Mutating a nanobody against an Asgard DsrE family protein

The starting design was a 126-residue nanobody that sat against a DsrE family protein from the Asgard archaea, mainly through its third binding loop, CDR3. All structures and effects on binding here came from computation, not experiment.

Target sequence: MIEHMNRVFMILSSADLVVHDELSFKYAYNAKKQGWMDQVRVILWGPTEKIAAENREFQEQIRLLLDADVEVIACKACSDNFGVSEELEKLGIDVQYVGTYVTEMLKDGWYQLTF

Starting nanobody: QVQLQESGGGLVQAGGSLRLSCAASGGIENLKSMAWFRQAPGKAREFAAGIRWDEDTTDYEDSVKGRFTISRDNAKNTMYLQMNSLKPEDTAVYYCAAANLNNSERWRRLGYYDYWGKGTQVTVSS

The predicted pose of the binder on its target:
């Protein structure tokens, strides 16, 4: 039986770490952990892919999300361009071409937030 | 919109076999992973077997390894679970699941999967 699910994906593209530390990571983690949303996905798209490969505090936040069953995806085109695809994969991030991935989520009725 | 339909469940005596099918339809061209989960009465839904849709990489929960075989037929867009040497503890609702994610180290997690079937009952009598 198909059941209504409240699902959100969050695109993190800002290079401003205060945005992520104060808003993005807090919402993603709490929305999942407190059951505010049934599914939460985080997509690293652009500058945040380089930050995720290099910044240890950012990586720890990614690990907390993954441990809370929030899958993290990164844009392969960007990560290849920055030379960080392998590093992101080692962190447990799903590196793929996100254009089609995001398009399917929008068609499936996911809510979208961008930071 | 991927849609999944399970079939093949039923009642079987211990030691017997069943084959479950999961037909996938809709926007299936981007599917990368599929799996079977099962939920026994009063228990949490748990991973039984998984398969990469673009490769034949498979994984099995320990209690079914050697008895269950997951496979796929790309021409029919259908995943199968061959269940042999069935035991009463295999009694559960079996769910087909699918995702547009391709990370075998994470595919045992419920939250990995975005698409779910309605489930098919398997009952193993002693």
């Amino acid at each position: 039986m198909i059941e209504h699910m409240n699902r959100v994906f969050m695109i993190l593209s800002s290079a401003d770490l205060v945005v992520h530390d104060e808003l993005s990571f807090k919402y993603a983690y709490n929305a999942k952990k407190q059951g505010w949303m049934d599914q939460v996905r985080v997509i690293l798209w652009g500058p945040t892919e380089k930050i995720a490969a290099e910044n240890r505090e950012f990586q720890e936040q990614i690990r907390l999300l993954l441990d809370a069953d929030v899958e993290v995806i990164a844009c392969k085109a960007c990560s290849d361009n920055f030379g960080v695809s392998e590093e992101l994969e080692k962190l447990g991030i799903d590196v793929q071409y996100v254009g089609t991935y995001v398009t399917e989520m929008l068609k499936d009725g996911w809510y979208q937030l961008t930071f | 919109q991927v849609q999944l339909q399970e079939s093949g469940g039923g009642l079987v005596q211990a030691g017997g076999s069943l084959r479950l099918s999961c037909a996938a339809s809709g926007g299936i061209e981007n599917l990368k992973s599929m799996a079977w989960f099962r939920q026994a009465p009063g228990k949490a839904r748990e991973f039984a077997a998984g398969i990469r849709w673009d490769e034949d990489t498979t994984d099995y929960e320990d209690s079914v390894k050697g008895r269950f075989t997951i496979s796929r037929d790309n021409a029919k867009n259908t995943m199968y679970l061959q269940m042999n040497s069935l035991k009463p503890e295999d009694t559960a609702v079996y769910y087909c699941a699918a995702a547009n994610l391709n990370n075998s180290e994470r595919w045992r997690r419920l939250g990995y999967y975005d698409y779910w079937g309605k489930g098919t009952q398997v009952t193993v009598s002693s």

Residues are numbered sequentially along each chain, not by an antibody scheme. The CDR3 backbone hydrogen-bonded to Gln39, Arg41, Asp94 and Gln96 on the target's strands. The nanobody's Arg106, Arg109 and Asp114 formed salt bridges with the target's Glu71, Asp69 and Arg41, respectively. Each variant was made from the current lead, the best design up to that point, and only improvements were kept.

1. The first mutation took the nanobody's tyrosine 112 to leucine. This CDR3 residue had rested against target Glu71, its backbone bonded to Arg41. Predicted affinity was essentially unchanged. Leucine preserved those contacts, so they apparently did not require a ring. Nearby, binder Gly111 gained a backbone hydrogen bond to target Gln39, while binder Arg109 lost its salt bridge.

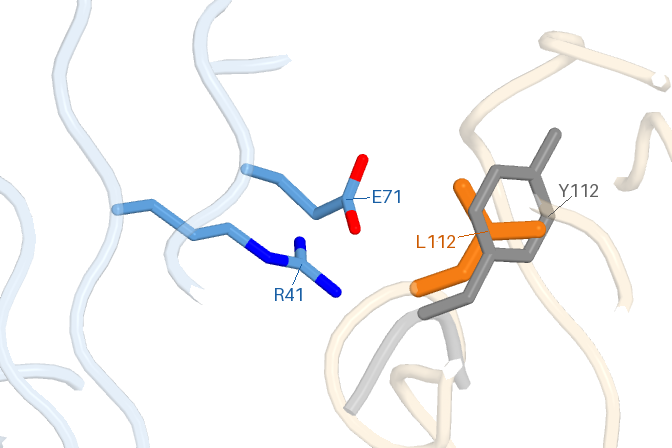
Tyrosine 112 (gray) to leucine (orange), with target Arg41 and Glu71 (blue). These views use one predicted model apiece and draw its polar contacts as dashes; the text counts only contacts that most of the models share.

2. Changing tyrosine 112 to phenylalanine removed just the hydroxyl from the ring beside target Glu71. This variant was more likely to bind, by the model, and became the current lead. Phe112 made the same contacts, Gly111 again bonded to target Gln39, and binder Arg109 gained a hydrogen bond to the backbone of target Asp67. That last bond, absent with leucine, may explain the benefit.

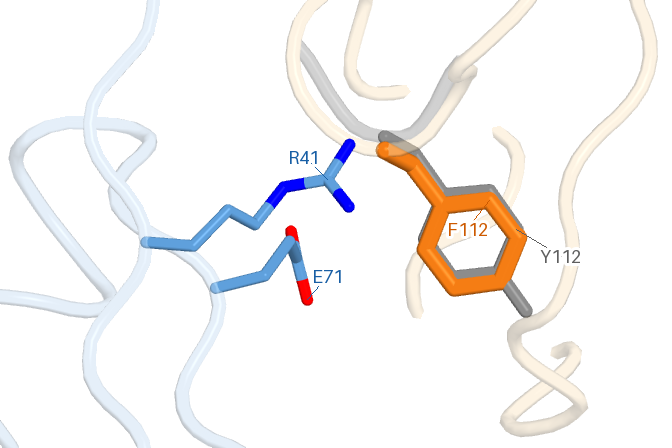
Tyrosine 112 to phenylalanine, with target Arg41 and Glu71.

3. Next came arginine 109 to phenylalanine, at the CDR3 position that bonded to target Asp67 and lay against Asp69. Predicted affinity was far lower, and the model found no reliable placement for the nanobody. A bulky ring with no charge or hydrogen-bond donor probably suited this acidic patch poorly.

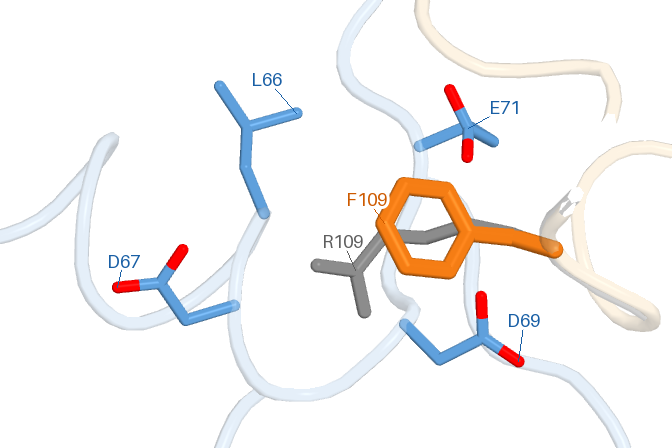
Arginine 109 to phenylalanine, overlaid on the earlier design's pose, with target Asp67 and Asp69.

4. The mutation of leucine 101 to histidine altered a CDR3 side chain nestled among target Glu71, Ile73, Asp94 and Tyr101. By the model, binding became much less likely. No trustworthy arrangement emerged, but a flat, polar ring may have been a poor match for the hydrophobic surfaces of Ile73 and Tyr101.

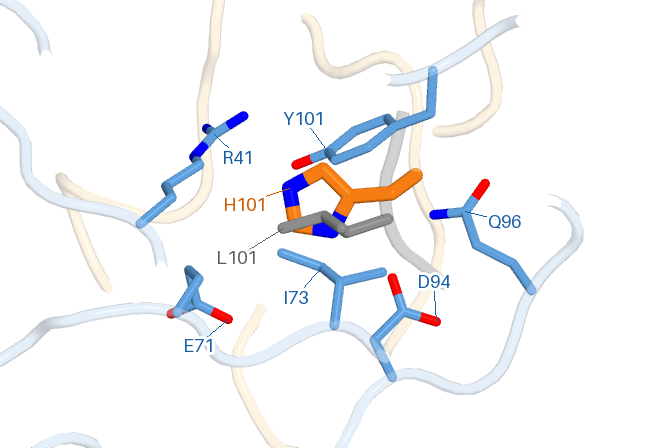
Leucine 101 to histidine, with target Glu71, Ile73, Asp94 and Tyr101.

5. In the middle of CDR3, this variant changed arginine 106 to threonine. The arginine had paired with target Glu71, leaned on Leu66 and bonded to its backbone, though it also lay near the target's like-charged Arg63. Predicted affinity fell sharply, and the complex was too uncertain to read. Any relief from repulsion was probably outweighed by losing arginine's reach and salt bridge.

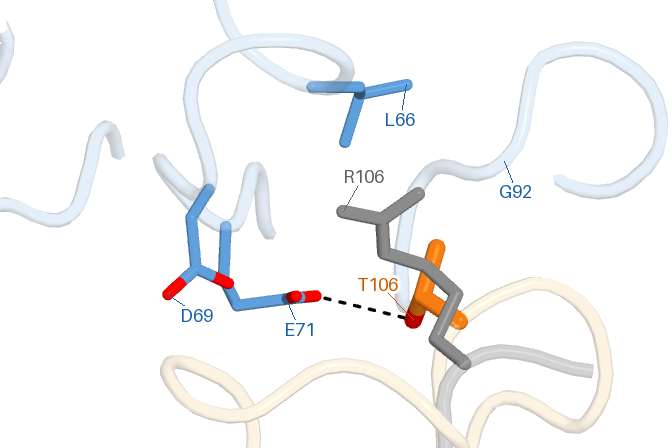
Arginine 106 to threonine, with target Leu66 and Glu71.

6. Mutating asparagine 102 to isoleucine changed a CDR3 residue whose only contact was a backbone hydrogen bond to target Asp94. The variant was about as likely to bind as the current lead, by the model. The bond survived, and the hydrophobic side chain apparently found nothing to add.

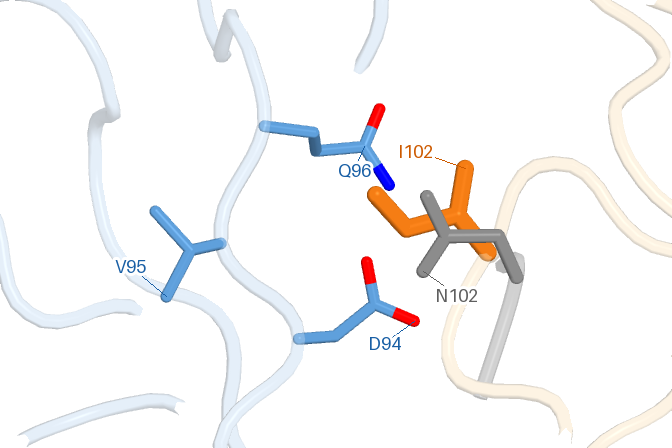
Asparagine 102 to isoleucine, with target Asp94, Val95 and Gln96.

7. With arginine 109 to threonine, a small polar residue took over the spot beside target Asp67 and Asp69. Predicted affinity was lower. Threonine still touched Asp69 but made no bond to the Asp67 backbone, suggesting that length and positive charge mattered here.

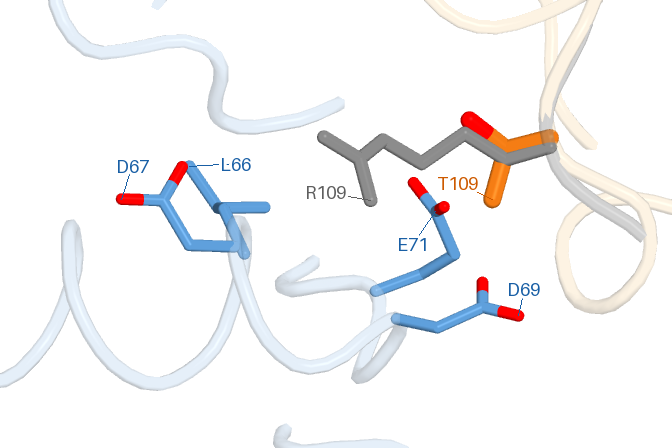
Arginine 109 to threonine, with target Asp67 and Asp69.

8. Changing leucine 101 to isoleucine moved the branch point of the side chain that met target Glu71, Ile73, Asp94 and Tyr101. The model rated this variant less likely to bind. Isoleucine traded Ile73 for target Arg41, and binder Phe112 came away from Glu71. New hydrogen bonds elsewhere, to target Gly92 and Arg7, did not compensate. The site seemed to select for shape as well as hydrophobicity.

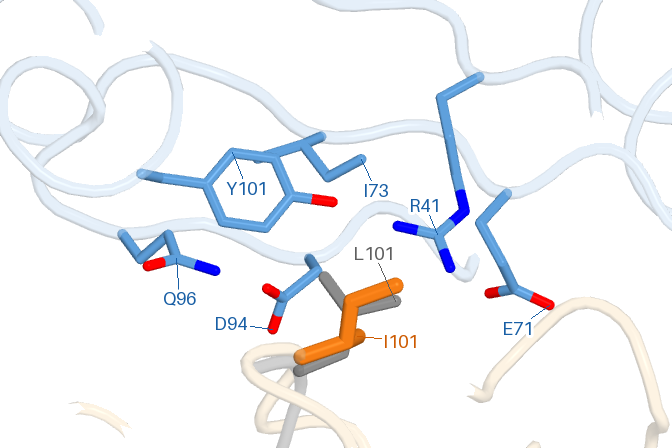
Leucine 101 to isoleucine, with target Arg41, Glu71, Ile73 and Tyr101.

9. The mutation of glycine 111 to alanine added a methyl group where the CDR3 backbone bonded to target Gln39, Arg41 and Asp69. Predicted affinity dropped steeply, leaving no dependable picture of the complex. The methyl may have crowded this close approach, or disfavored a backbone shape that glycine adopts easily.

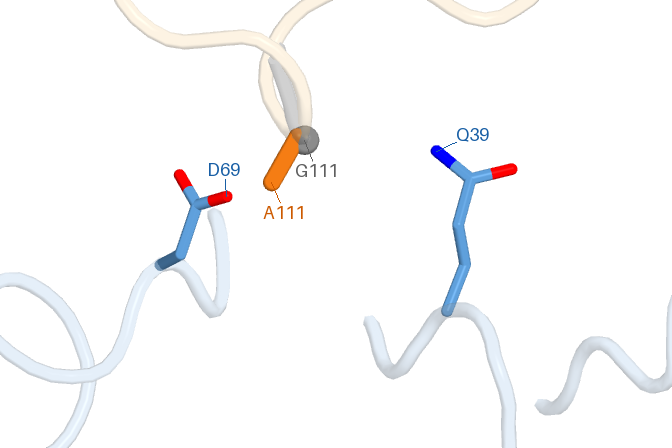
Glycine 111 to alanine, overlaid on the earlier design's pose, with target Gln39 and Asp69.

10. Switching arginine 106 to leucine replaced the partner of target Leu66 and Glu71 with a hydrocarbon side chain. This variant was far less likely to bind, by the model, and its position on the target was unresolved. Like threonine, leucine could supply neither a salt bridge nor a far-reaching hydrogen-bond donor, which probably explains both results.

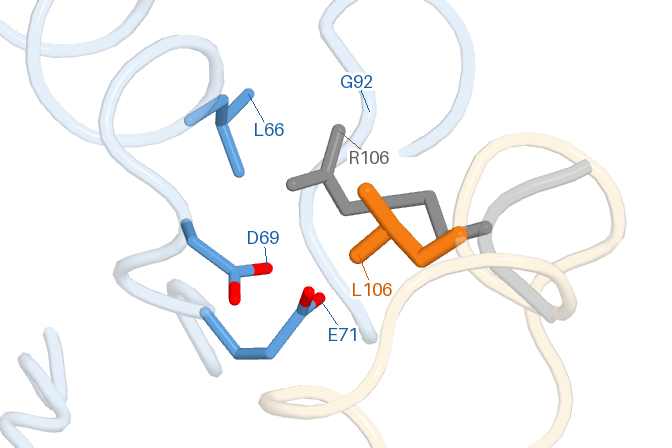
Arginine 106 to leucine, overlaid on the earlier design's pose, with target Leu66 and Glu71.

11. Changing asparagine 102 to arginine put a positive charge on the residue whose backbone held target Asp94. Predicted affinity stayed about level. The backbone bond remained the only contact, so the charge seemed to have found no partner.

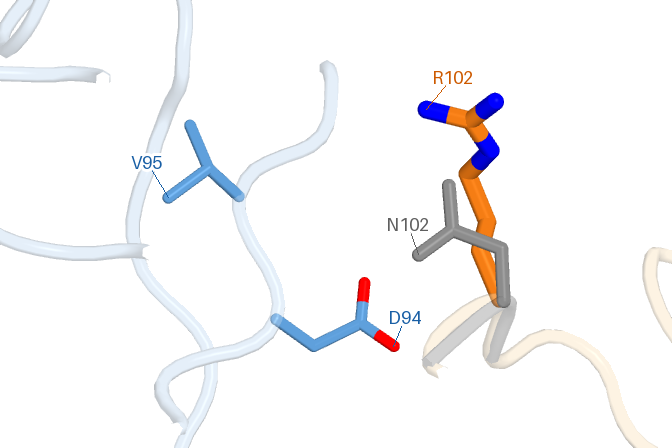
Asparagine 102 to arginine, with target Asp94 and Val95.

12. Early in CDR3, the mutation of asparagine 100 to arginine lengthened a residue that touched target Tyr101 and made a backbone bond to Gln96. Predicted affinity was higher, and Arg100 joined Phe112 in the current lead. Arginine kept those contacts, lay along target Glu104 and formed a salt bridge with Asp108. Its length and charge likely suited this acidic helix face. Binder Asp114 also gained a backbone bond to target Arg7.

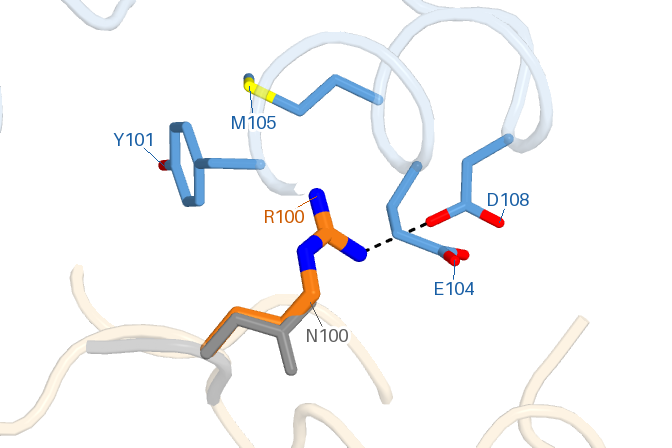
Asparagine 100 to arginine, with target Tyr101, Glu104 and Asp108.

13. The mutation of leucine 101 to isoleucine recurred, now next to Arg100, where leucine still touched target Glu71, Ile73, Asp94 and Tyr101. Binding was much less likely, by the model. Isoleucine again exchanged Ile73 for Arg41, and this time it lost target Tyr101 too, which may account for the larger penalty.

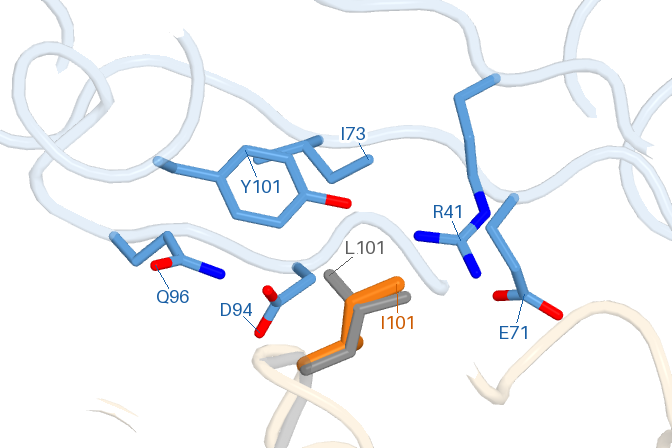
Leucine 101 to isoleucine, with target Arg41, Ile73, Asp94 and Tyr101.

14. Another variant took asparagine 102 to lysine, at a position still linked to the target only by its backbone bond to Asp94. Predicted affinity rose, and Lys102 was carried into the current lead. Lysine kept that bond, adding a salt bridge with target Glu89 and a hydrogen bond to the Val95 backbone. Isoleucine and arginine had made neither, so lysine's compact charged tip may have fitted better. Both had been tried before Arg100 arrived, however, so the comparison was imperfect.

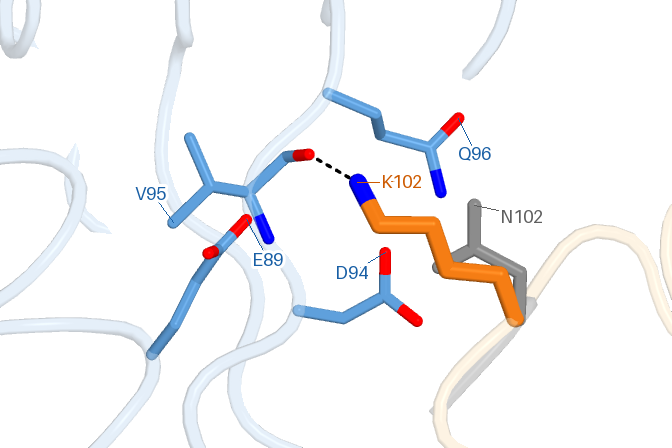
Asparagine 102 to lysine, with target Glu89, Asp94 and Val95.

15. Mutating arginine 109 to leucine replaced a side chain that lay across target Asp67 and Asp69 and bonded to the Asp67 backbone. The result was a much lower predicted affinity. Leucine retained only the Asp69 contact, and contacts farther along the loop shifted, with binder Tyr115 no longer resting on target Asp108. As with phenylalanine and threonine, the likely cost was losing a long, charged hydrogen-bond donor.

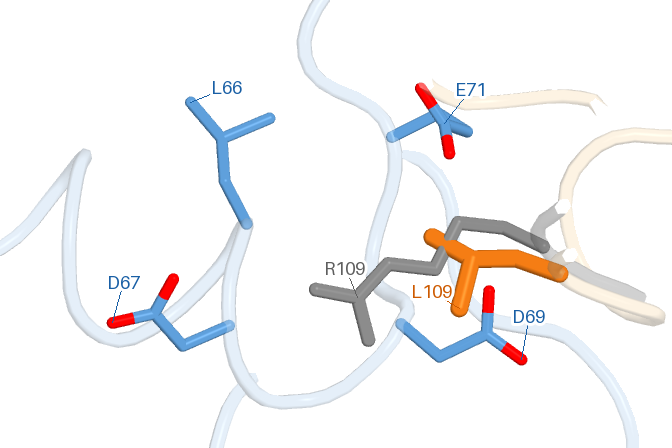
Arginine 109 to leucine, with target Asp67 and Asp69.

16. Changing arginine 100 to glycine removed the side chain running past target Tyr101 and Glu104 to Asp108. The model judged binding far less likely. Only the backbone bond to target Gln96 persisted here, and binder Lys102 lost its bridge to Glu89. Arg100 may therefore have positioned the neighboring loop as well as gripping the helix.

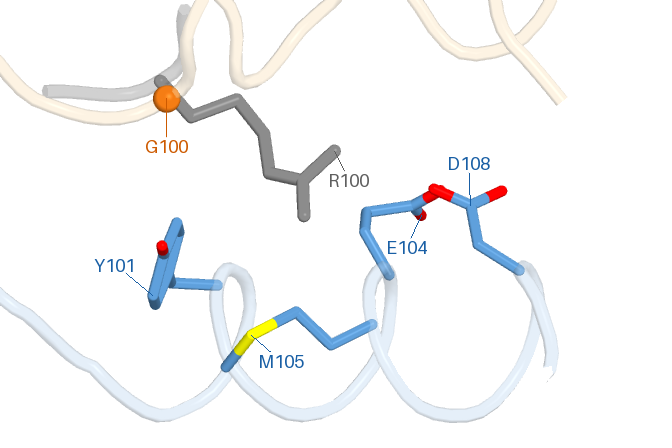
Arginine 100 to glycine, with target Tyr101, Glu104 and Asp108.

17. Near the end of CDR3 came aspartate 114 to tryptophan. The aspartate had a salt bridge with target Arg41 and a backbone bond to Arg7. Predicted affinity was far lower, with no convincing bound structure. A large neutral ring could not replace the charge pair and may also have crowded the interface.

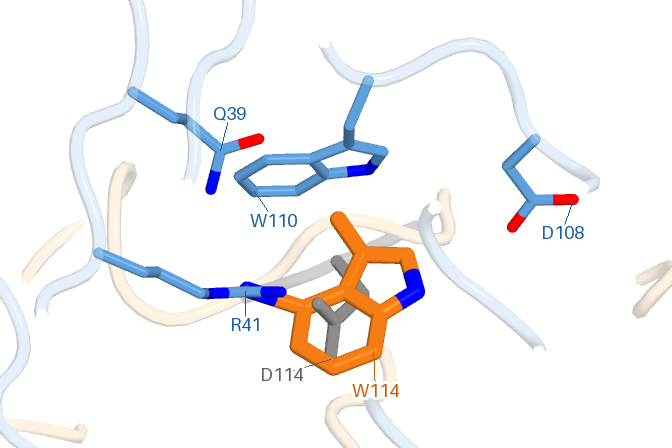
Aspartate 114 to tryptophan, with target Gln39, Arg41, Asp108 and Trp110.

The best design combined tyrosine 112 to phenylalanine, asparagine 100 to arginine and asparagine 102 to lysine. Its predicted affinity was far higher than the starting design's, and its interface was modelled with confidence.

Final nanobody: QVQLQESGGGLVQAGGSLRLSCAASGGIENLKSMAWFRQAPGKAREFAAGIRWDEDTTDYEDSVKGRFTISRDNAKNTMYLQMNSLKPEDTAVYYCAAARLKNSERWRRLGFYDYWGKGTQVTVSS

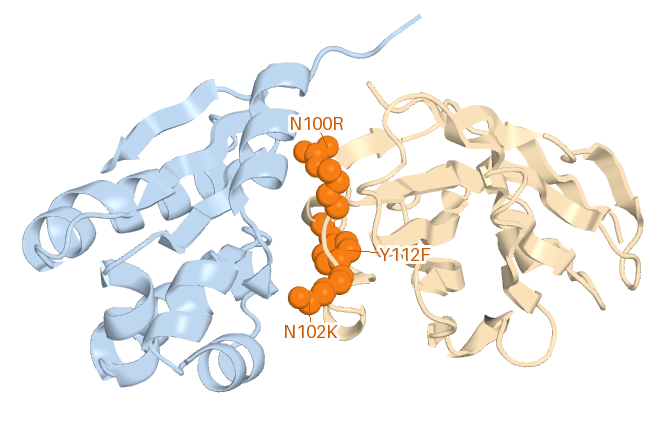
The final complex, with the target pale blue, the nanobody pale orange and its mutated side chains as orange spheres.

For this target, the predictions favored a CDR3 that hydrogen-bonds to the strands through its backbone while long, positive side chains reach acidic patches. On the binder, that meant Arg100 facing Glu104 and Asp108, Lys102 facing Glu89, Arg106 facing Glu71, and Arg109 facing Asp67 and Asp69, with the negative Asp114 opposite target Arg41. They also favored leucine at binder position 101 against target Ile73 and Tyr101, glycine at 111 and phenylalanine at 112.

Binder positions 102 and 112 tolerated every replacement tried, though adding a positive charge at 102 did not always help. The predictions argued against neutral replacements for the arginines at 100, 106 and 109, a polar or differently branched residue at 101, even a methyl at 111, and a bulky neutral ring at 114.